A phenylalanine on a loop of the AMIN domain-containing protein from Myxococcus lay at the heart of the site studied here, cradled between the heavy and light chains of an antibody Fv.

Target sequence: MEPSRQGGASSDVTVSSRRKTLTLVGFQPQASASRVFVRTNEPVSYSVSEQGRVVVLELENTRVDSSNNTLPLDTSFFASPVLRVDPSASGRDVRITIQLRQATPFQARQEGNVISLDFQRTGR

Starting Fv: VH: EVQLVESGGGLVQPGGSLRLSCAASGFSLSTYYMHWVRQAPGKGLEWVAYIVPLKGSTDYADSVKGRFTISADTSKNTAYLQMNSLRAEDTAVYYCARGGQLKLFGYKKLMPYWGQGTLVTVSS VL: DIQMTQSPSSLSASVGDRVTITCRASQDIYNRLAWYQQKPGKAPKLLIYSASYSASGVPSRFSGSGSGTDFTLTISSLQPEDFATYYCQQSLSWPVTFGQGTKVEIK

Backbone model:
């Protein structure tokens, strides 16, 4: 049995104490993976959790701007494990809920202001 | 369930005007590239125009520039095509189609969802 | 504007045949090509995007290939429901442009 995953940790970037803003939620199918990514105005601390076919990315001390960045992305048309990406406010945080067709291995990483989750392709 | 229902087609004389509607349900059209594509009887597909309602961005095929105006009313979840100075060559079935979502990089021009079309006949 | 040229304009084939349709772009469009199927009296249905990726729910007998300017749609074993007109579409730039169509008819 594979070890249980705990919530993820932020990379070794400098994170200020200021309230941050989610500025972009995106999806990009690639040859070997399907990428869900978010951009913020400053680096943020984050955690990732997984239960079944749902992956949740939490952005700490972050708000959603007043634009349409809270509208869900419907990715169900693509031949991809990712069906839907739903950003929402959650107290002082932002919660990005990622619905999958099936439980799928992924890698999370942060490069400056961008956090990405790369879901492995599992078939057609 | 994503649905697109076109209406407003009919018989009109050359030089006349007609307004087509595309009622969307199952999604909010505000962040999508919404397209009109037409097909003359026995002929192929010709893209006519797009709108991104949130941004108000539009563009038109050269064959209709200056005569057709695409618009949207997000409160009614409906896109429109105002057709003026109609010509016999505008005779076609007019489809609306949902293109890519704003923020889905590289997929703006795909059209996975189409209505069933509305016939416009321009004849004296 | 990017012109898309399909060939052949029509073909006749029998159930079980392997069918190949080609599409040529007037300039490099990389992998930014989509294929649509349209049956009489119906709207087009997206089959293939990014040259070679199947849309969700599309039967595996449909496959796309190519890059740059030359692209191919292949139906590996034609079925009765596949008799339709097929269109390619470049998805690189505005204005969006389609090929002229290829009508696949029962022999």
């Amino acid at each position: 049995m594979e070890p249980s995953r705990q919530g993820g940790a932020s990379s070794d970037v400098t994170v200020s104490s200021r309230r941050k803003t989610l500025t972009l939620v995106g999806f990009q199918p690639q040859a070997s993976a399907s990428r869900v990514f978010v951009r913020t105005n400053e680096p943020v601390s984050y955690s990732v959790s997984e239960q079944g076919r749902v992956v949740v990315l939490e952005l700490e001390n972050t708000r959603v701007d007043s634009s349409n960045n809270t509208l869900p992305l419907d990715t169900s048309f693509f031949a991809s494990p990712v069906l839907r990406v739903d950003p929402s406010a959650s107290g002082r945080d932002v919660r990005i809920t990622i619905q999958l067709r099936q439980a799928t291995p992924f890698q999370a990483r942060q490069e400056g202001n961008v956090i990405s989750l790369d879901f492995q392709r599992t078939g057609r | 369930e994503v649905q697109l229902v076109e209406s407003g087609g009919g018989l009109v004389q050359p030089g006349g005007s007609l307004r087509l509607s595309c009622a969307a349900s199952g999604f909010s059209l505000s962040t999508y590239y919404m397209h009109w594509v037409r097909q003359a009887p026995g002929k192929g597909l010709e893209w006519v125009a797009y709108i991104v309602p949130l941004k108000g961005s539009t563009d038109y095929a050269d064959s209709v520039k200056g005569r057709f105006t695409i618009s949207a009313d997000t409160s009614k979840n409906t896109a429109y095509l105002q057709m003026n100075s109609l010509r016999a060559e505008d005779t076609a079935v007019y489809y609306c189609a949902r293109g890519g979502q704003l923020k889905l990089f590289g997929y703006k021009k795909l059209m996975p969802y189409w209505g069933q079309g509305t016939l416009v006949t321009v004849s004296s | 504007d990017i012109q898309m040229t399909q060939s052949p304009s029509s073909l006749s084939a029998s159930v079980g045949d392997r069918v190949t349709i080609t599409c040529r772009a007037s300039q490099d469009i990389y992998n930014r090509l989509a294929w649509y199927q349209q049956k009489p009296g119906k709207a087009p249905k997206l089959l293939i995007y990014s040259a070679s990726y199947s849309a969700s729910g599309v039967p595996s007998r449909f496959s796309g290939s190519g890059s740059g300017t030359d692209f191919t749609l292949t139906i590996s074993s034609l079925q009765p429901e596949d008799f339709a007109t097929y269109y390619c579409q470049q998805s690189l730039s505005w204005p969006v442009t389609f090929g002229q169509g290829t009508k696949v008819e029962i022999k």

All structures were predicted, and each effect on binding was computed from them rather than measured. Residues are numbered sequentially along each chain, not by an antibody convention.

That phenylalanine, target F77, initially touched heavy-chain P112 and light-chain L46, Y49, A55 and S56. Nearby, heavy-chain R98 formed a salt bridge with target D74, while heavy-chain L104 and Y107 rested against target F27 and F78, respectively. Each mutant was built on the best design so far, the working design, and compared with it.

The first mutant combined F to L at heavy-chain position 105 (CDR-H3) with Y to S at light-chain position 53 (CDR-L2). The phenylalanine had grazed target L24, and the tyrosine target Q30, A31, R121 and R124. The mutant was likely on par with the working design and was set aside. Neither smaller residue held a lasting contact, suggesting that these rings had contributed little at this stage.

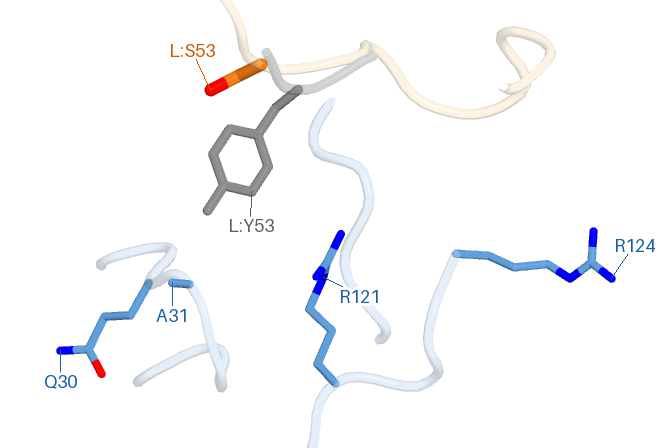
Y to S at light-chain position 53 is shown near target Q30, A31, R121 and R124, with the old side chain gray, the new one orange and the target's residues blue. In every panel, a dashed line is a polar contact in that particular model; the text follows the consensus of the predictions, so the two can differ.

Next came Y to W at heavy-chain position 32 (CDR-H1), which had brushed target D74, and Y to M at light-chain position 53, with its faint contacts around target R121. The pair was expected to leave affinity intact and was not kept. The tryptophan leaned on D74 and the methionine skimmed R121, so both positions seemed tolerant of these substitutes.

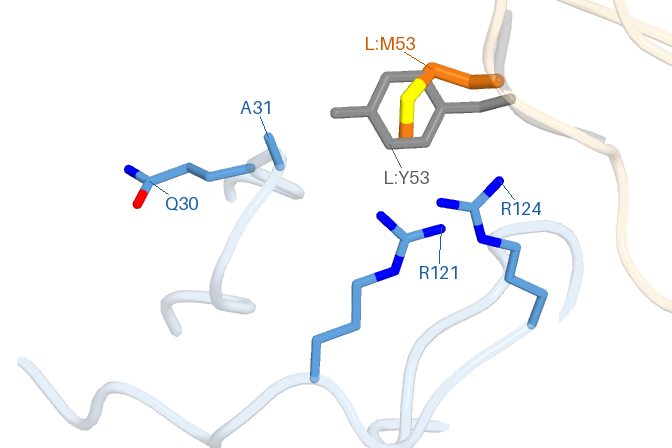
Y to M at light-chain position 53 is shown with target Q30, A31, R121 and R124.

The third mutant carried two heavy-chain replacements, L to R at position 54 (CDR-H2) and K to G at position 103 (CDR-H3). The leucine had only just reached target N68, and the lysine target T23, L24, V25 and N69. With both in place, the Fv was predicted to bind more tightly, and it became the working design. The arginine hydrogen-bonded to N68, the glycine lay lightly against V25 and L73, and heavy-chain L102 settled onto target L71. A polar partner for N68 or a closer-fitting CDR-H3 could each have helped.

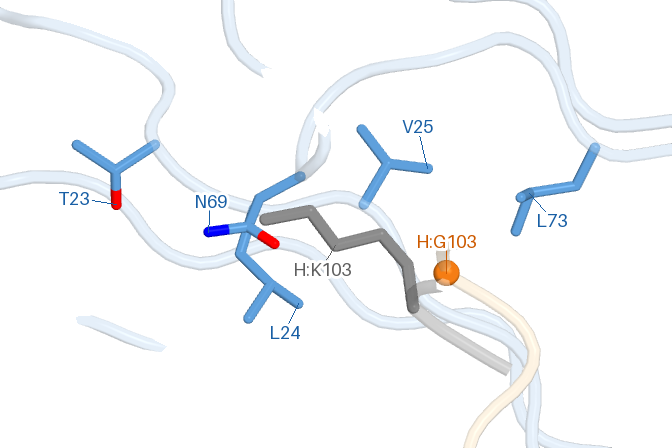
K to G at heavy-chain position 103 is shown with target T23, L24, V25, N69 and L73.

P to I at heavy-chain position 112 (CDR-H3), which sat against target F77, was then paired with S to W at light-chain position 54 (CDR-L2), at the fringe of target A79 and R124. The result was probably no better or worse, and the working design stood. The isoleucine still met F77, the tryptophan lay against R124, and heavy-chain G103 and F105 gained backbone hydrogen bonds with target F27. Losses elsewhere, including the salt bridge to D74, may have canceled these gains.

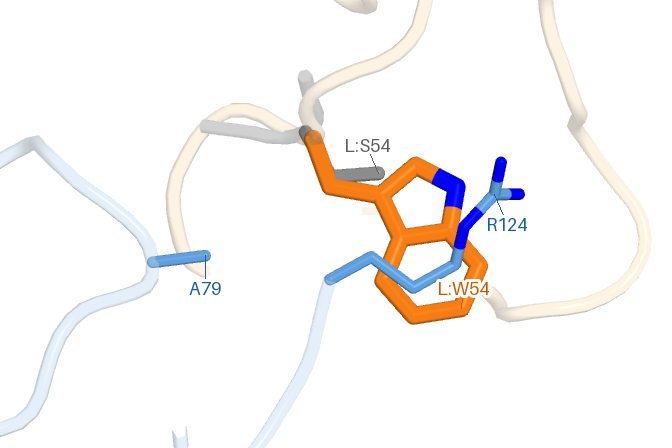
S to W at light-chain position 54 is shown with target A79 and R124.

The fifth mutant introduced T to N at heavy-chain position 31 (CDR-H1) and L to E at heavy-chain position 102 (CDR-H3), both of which had rested on target L71. Together they were expected to raise affinity greatly and were carried forward. The asparagine stayed on L71, while the glutamate lay against target N68. Heavy-chain Y32, R54 and K55 also gained packing with target D74, L71 and N68, respectively. Polar residues may have suited this asparagine-bearing loop, though neither replacement could be credited alone.

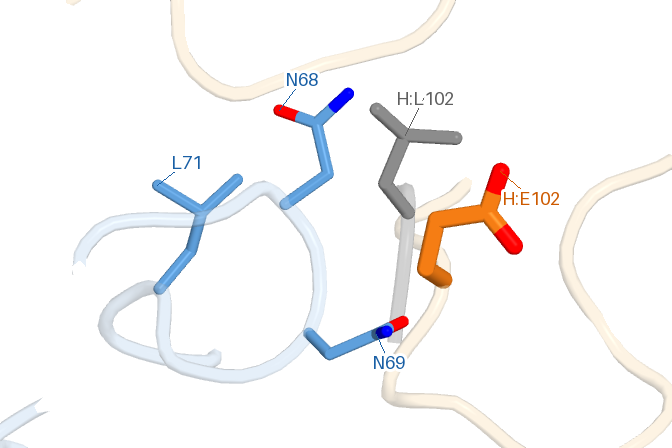
L to E at heavy-chain position 102 is shown with target N68, N69 and L71.

S to L at light-chain position 54 altered a residue that had scarcely touched target A79. The Fv was predicted to bind as before, and the serine stayed. The leucine made the same glancing contact, probably too peripheral to matter.

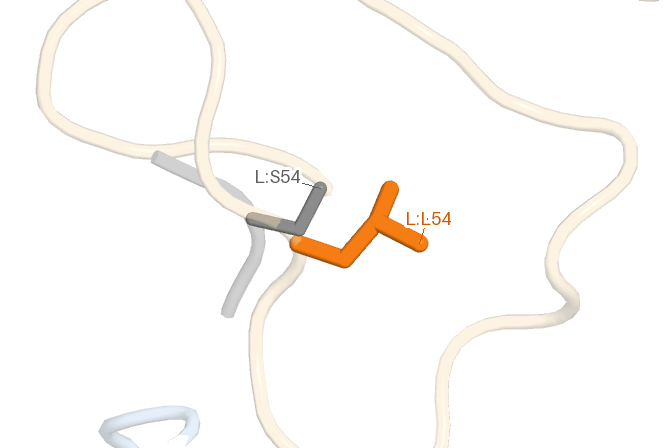
S to L at light-chain position 54 is shown, with no target residue near enough to draw.

The seventh mutant joined R to N at heavy-chain position 54, which had lain against target N68 and L71, to P to F at heavy-chain position 112, beside target F77. It was likely a far poorer binder and was dropped. The new ring reached both F77 and F78, but the asparagine had no stable partner, and heavy-chain Y32, K55 and E102 lost their hold on target D74 and N68. Extra aromatic packing apparently could not offset the loosening of that loop.

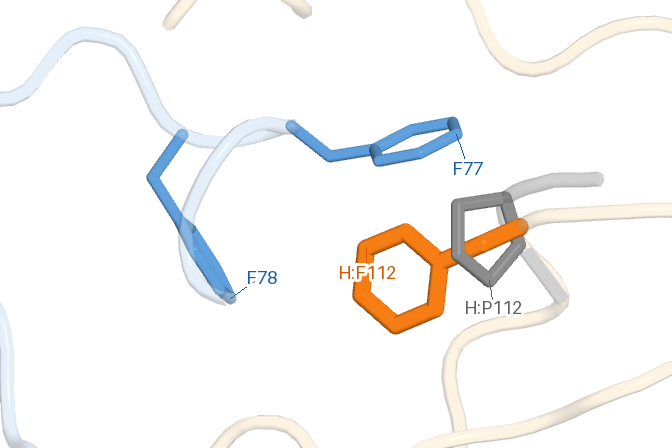
P to F at heavy-chain position 112 is shown with target F77 and F78.

G to R at heavy-chain position 106 (CDR-H3) changed a residue with no persistent target contact. It was expected to raise affinity and joined the working design. The arginine made no persistent contact either. The backbone of heavy-chain P53 gained a hydrogen bond to target N68, while other contacts, including the backbone bond from heavy-chain F105 to target F27, disappeared. Replacing a flexible glycine may have steadied the loop, but the contacts did not explain the gain.

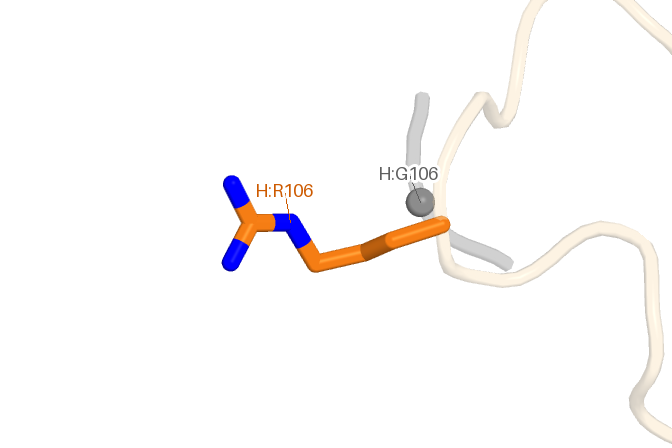
G to R at heavy-chain position 106 is shown, with no target residue within drawing range.

L to F at heavy-chain position 110 (CDR-H3) came with S to R at light-chain position 52 (CDR-L2). The leucine had pressed on target F77, and the serine's backbone had hydrogen-bonded to target R124. This Fv was predicted to bind much more loosely and was discarded. The phenylalanine kept the F77 contact, but the bond to R124 vanished, as did that from heavy-chain P53 to target N68. Repulsion between the arginines or crowding around F77 could have been responsible.

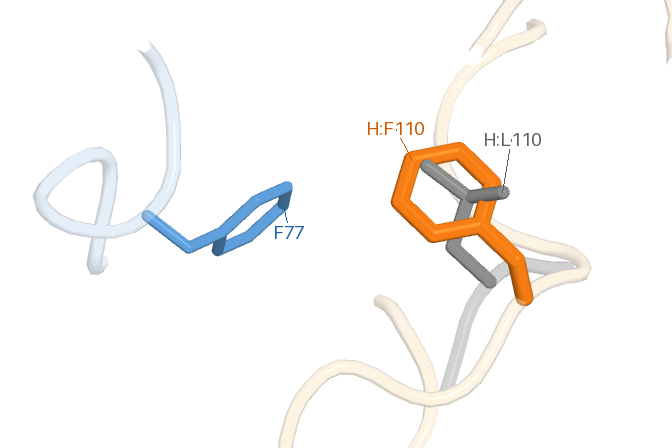
L to F at heavy-chain position 110 is shown with target F77.

The tenth mutant carried P to Y at heavy-chain position 53 (CDR-H2) and G to W at heavy-chain position 103. Their backbones had hydrogen-bonded to target N68 and the F27 backbone, respectively. It was likely a much weaker binder and was not retained. No reliable binding arrangement emerged, perhaps because large rings could not fit where backbone came so close to the target.

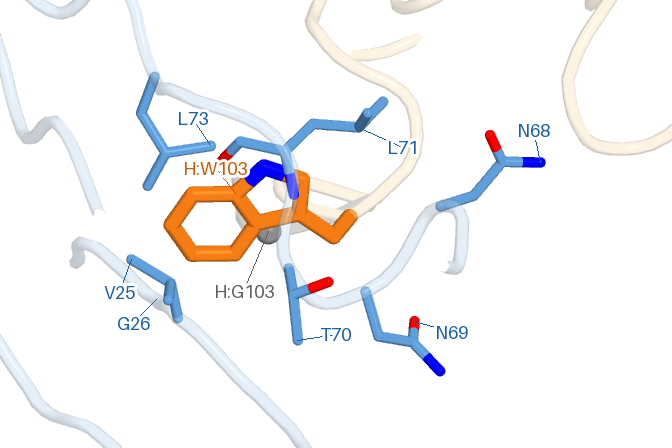
G to W at heavy-chain position 103, laid onto the working design's pose, is shown with target V25, G26, N68 to L71, and L73.

L to I at heavy-chain position 104 (CDR-H3) reshaped a side chain nestled among target F27, F77 and F78. It was expected to lower affinity, so the leucine remained. The isoleucine kept F27 and F78 but traded F77 for L73, and heavy-chain contacts with target N68 and L24 faded. Since the two residues are equal in size, branching next to the backbone probably fitted this aromatic pocket less well.

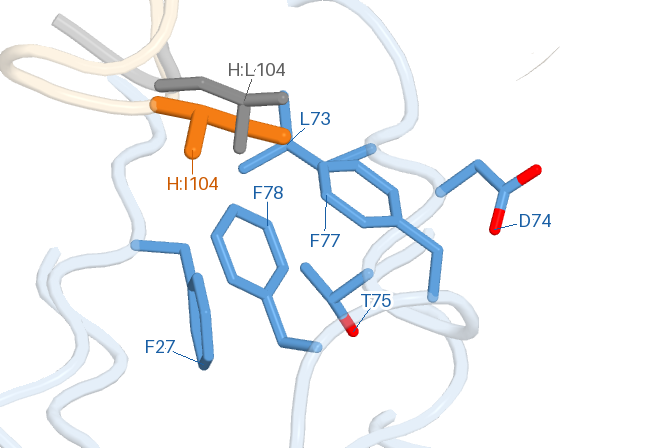
L to I at heavy-chain position 104 is shown with target F27, L73, D74, T75, F77 and F78.

Y to D at heavy-chain position 32, which had leaned on target D74, was combined with S to V at light-chain position 52, the backbone partner of target R124. Predicted binding became far looser, and both were rejected. Neither new residue held the target, although heavy-chain N31 and R54 found new hydrogen bonds to target N68. The aspartate may have been repelled by D74, where tryptophan had been tolerated, and valine, like arginine before it, may have disturbed the bond to R124.

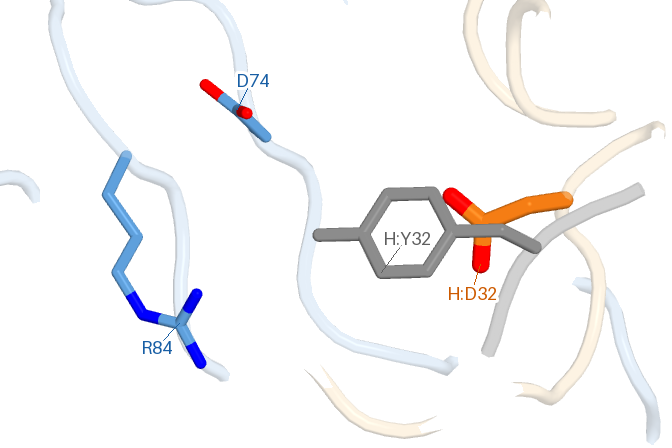
Y to D at heavy-chain position 32 is shown with target D74 and R84.

Another mutant paired P to A at heavy-chain position 53, the backbone partner of target N68, with Q to N at heavy-chain position 101 (CDR-H3). The glutamine had lain along target L73 and hydrogen-bonded to the backbones of P72 and D74. This was likely a far poorer binder and went no further. The alanine lost N68, while the asparagine touched L71 and kept the P72 bond but missed L73 and D74. Proline's rigidity, glutamine's reach or both may have been needed.

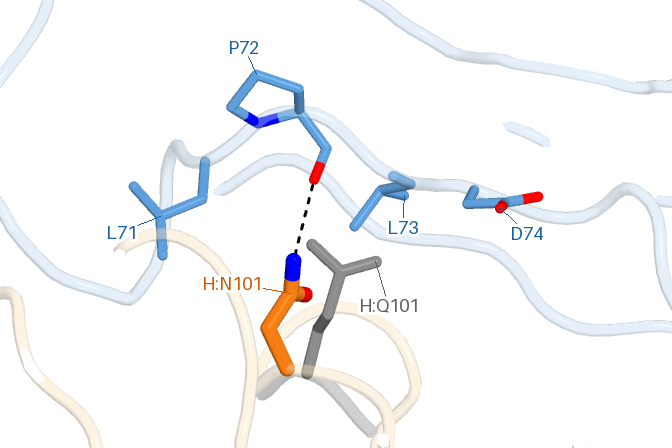
Q to N at heavy-chain position 101 is shown with target L71, P72, L73 and D74.

R to V at heavy-chain position 54, where the arginine had rested on target L71, was made alone. It was expected to lower affinity sharply and was not adopted. The valine touched N68 instead, while heavy-chain Y32, P53 and E102 lost their contacts with target D74 and N68. Read alongside the earlier leucine and asparagine, this suggested that arginine's long, polar-tipped side chain helped seat the target loop.

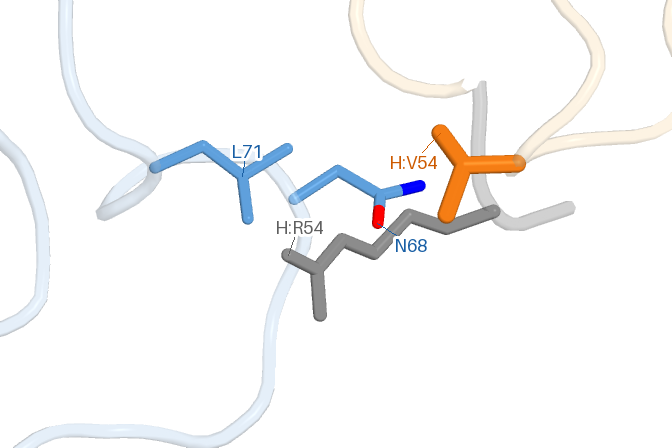
R to V at heavy-chain position 54 is shown with target N68 and L71.

Q to M at heavy-chain position 101, bonded to the backbones of target P72 and D74, was tried with S to L at light-chain position 54, which had skimmed target A79 and R124. The Fv was predicted to bind far more loosely, leaving the working design unchanged. The methionine still lay on L73 but made no hydrogen bonds, and the leucine merely grazed A79. Because that leucine had earlier seemed neutral alone, the missing amide was the likelier cause.

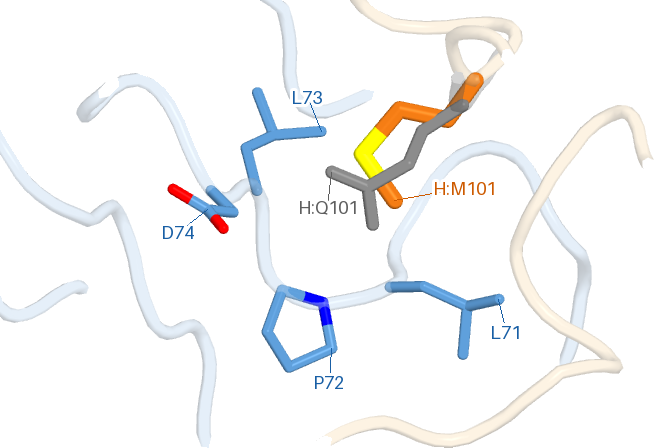
Q to M at heavy-chain position 101 is shown with target L71, P72, L73 and D74.

P to E at heavy-chain position 53 and G to D at heavy-chain position 103 changed the backbone partners of target N68 and F27. The mutant was likely a much poorer binder and was set aside. It could not be placed on the target with confidence. Acidic side chains may have been costly to bury in such close quarters, though the two effects could not be separated.

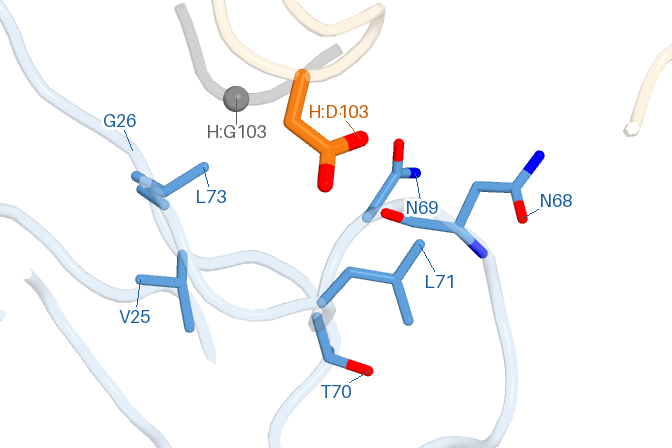
G to D at heavy-chain position 103, overlaid on the working design's pose, is shown with target V25, G26, N68 to L71, and L73.

The best design overall was therefore the eighth mutant, predicted to bind far better than the starting Fv and with a confidently modeled interface. It kept the original light chain, and its heavy chain carried T to N at position 31, L to R at 54, L to E at 102, K to G at 103 and G to R at 106.

Final Fv: VH: EVQLVESGGGLVQPGGSLRLSCAASGFSLSNYYMHWVRQAPGKGLEWVAYIVPRKGSTDYADSVKGRFTISADTSKNTAYLQMNSLRAEDTAVYYCARGGQEGLFRYKKLMPYWGQGTLVTVSS VL: DIQMTQSPSSLSASVGDRVTITCRASQDIYNRLAWYQQKPGKAPKLLIYSASYSASGVPSRFSGSGSGTDFTLTISSLQPEDFATYYCQQSLSWPVTFGQGTKVEIK

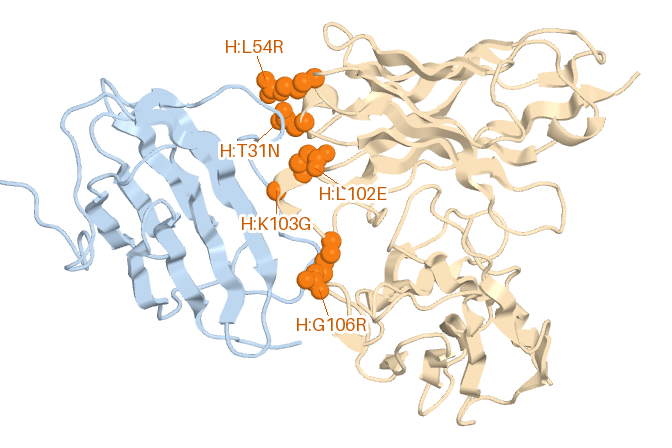
The whole final complex is shown with the target pale blue, the binder pale orange and side chains that differ from the start as orange spheres.

For this target, the predictions favored a well-shaped hydrophobic surface against F27, F77 and F78, with leucine preferred to isoleucine at heavy-chain 104. Heavy-chain Y107, L110 and P112 and light-chain L46, Y49 and S56 completed that surface. Along the target loop from N68 to D74, they favored polar heavy-chain partners: glutamine at 101 to bond with the backbone, a long arginine at 54, the pairing of N31 with E102, and the salt bridge from R98. Arginine was also preferred to glycine at heavy-chain 106, without a direct contact, while light-chain 53 and 54 appeared permissive.

The predictions argued against a short side chain at heavy-chain 54, a shorter or nonpolar one at 101, and an acid in place of the ring at 32. They also favored leaving heavy-chain P53 and G103 and light-chain S52 with their backbone hydrogen bonds undisturbed, and especially avoiding bulk or negative charge at the two heavy-chain sites. Apart from position 54, however, these cautions rested on paired replacements and were less certain.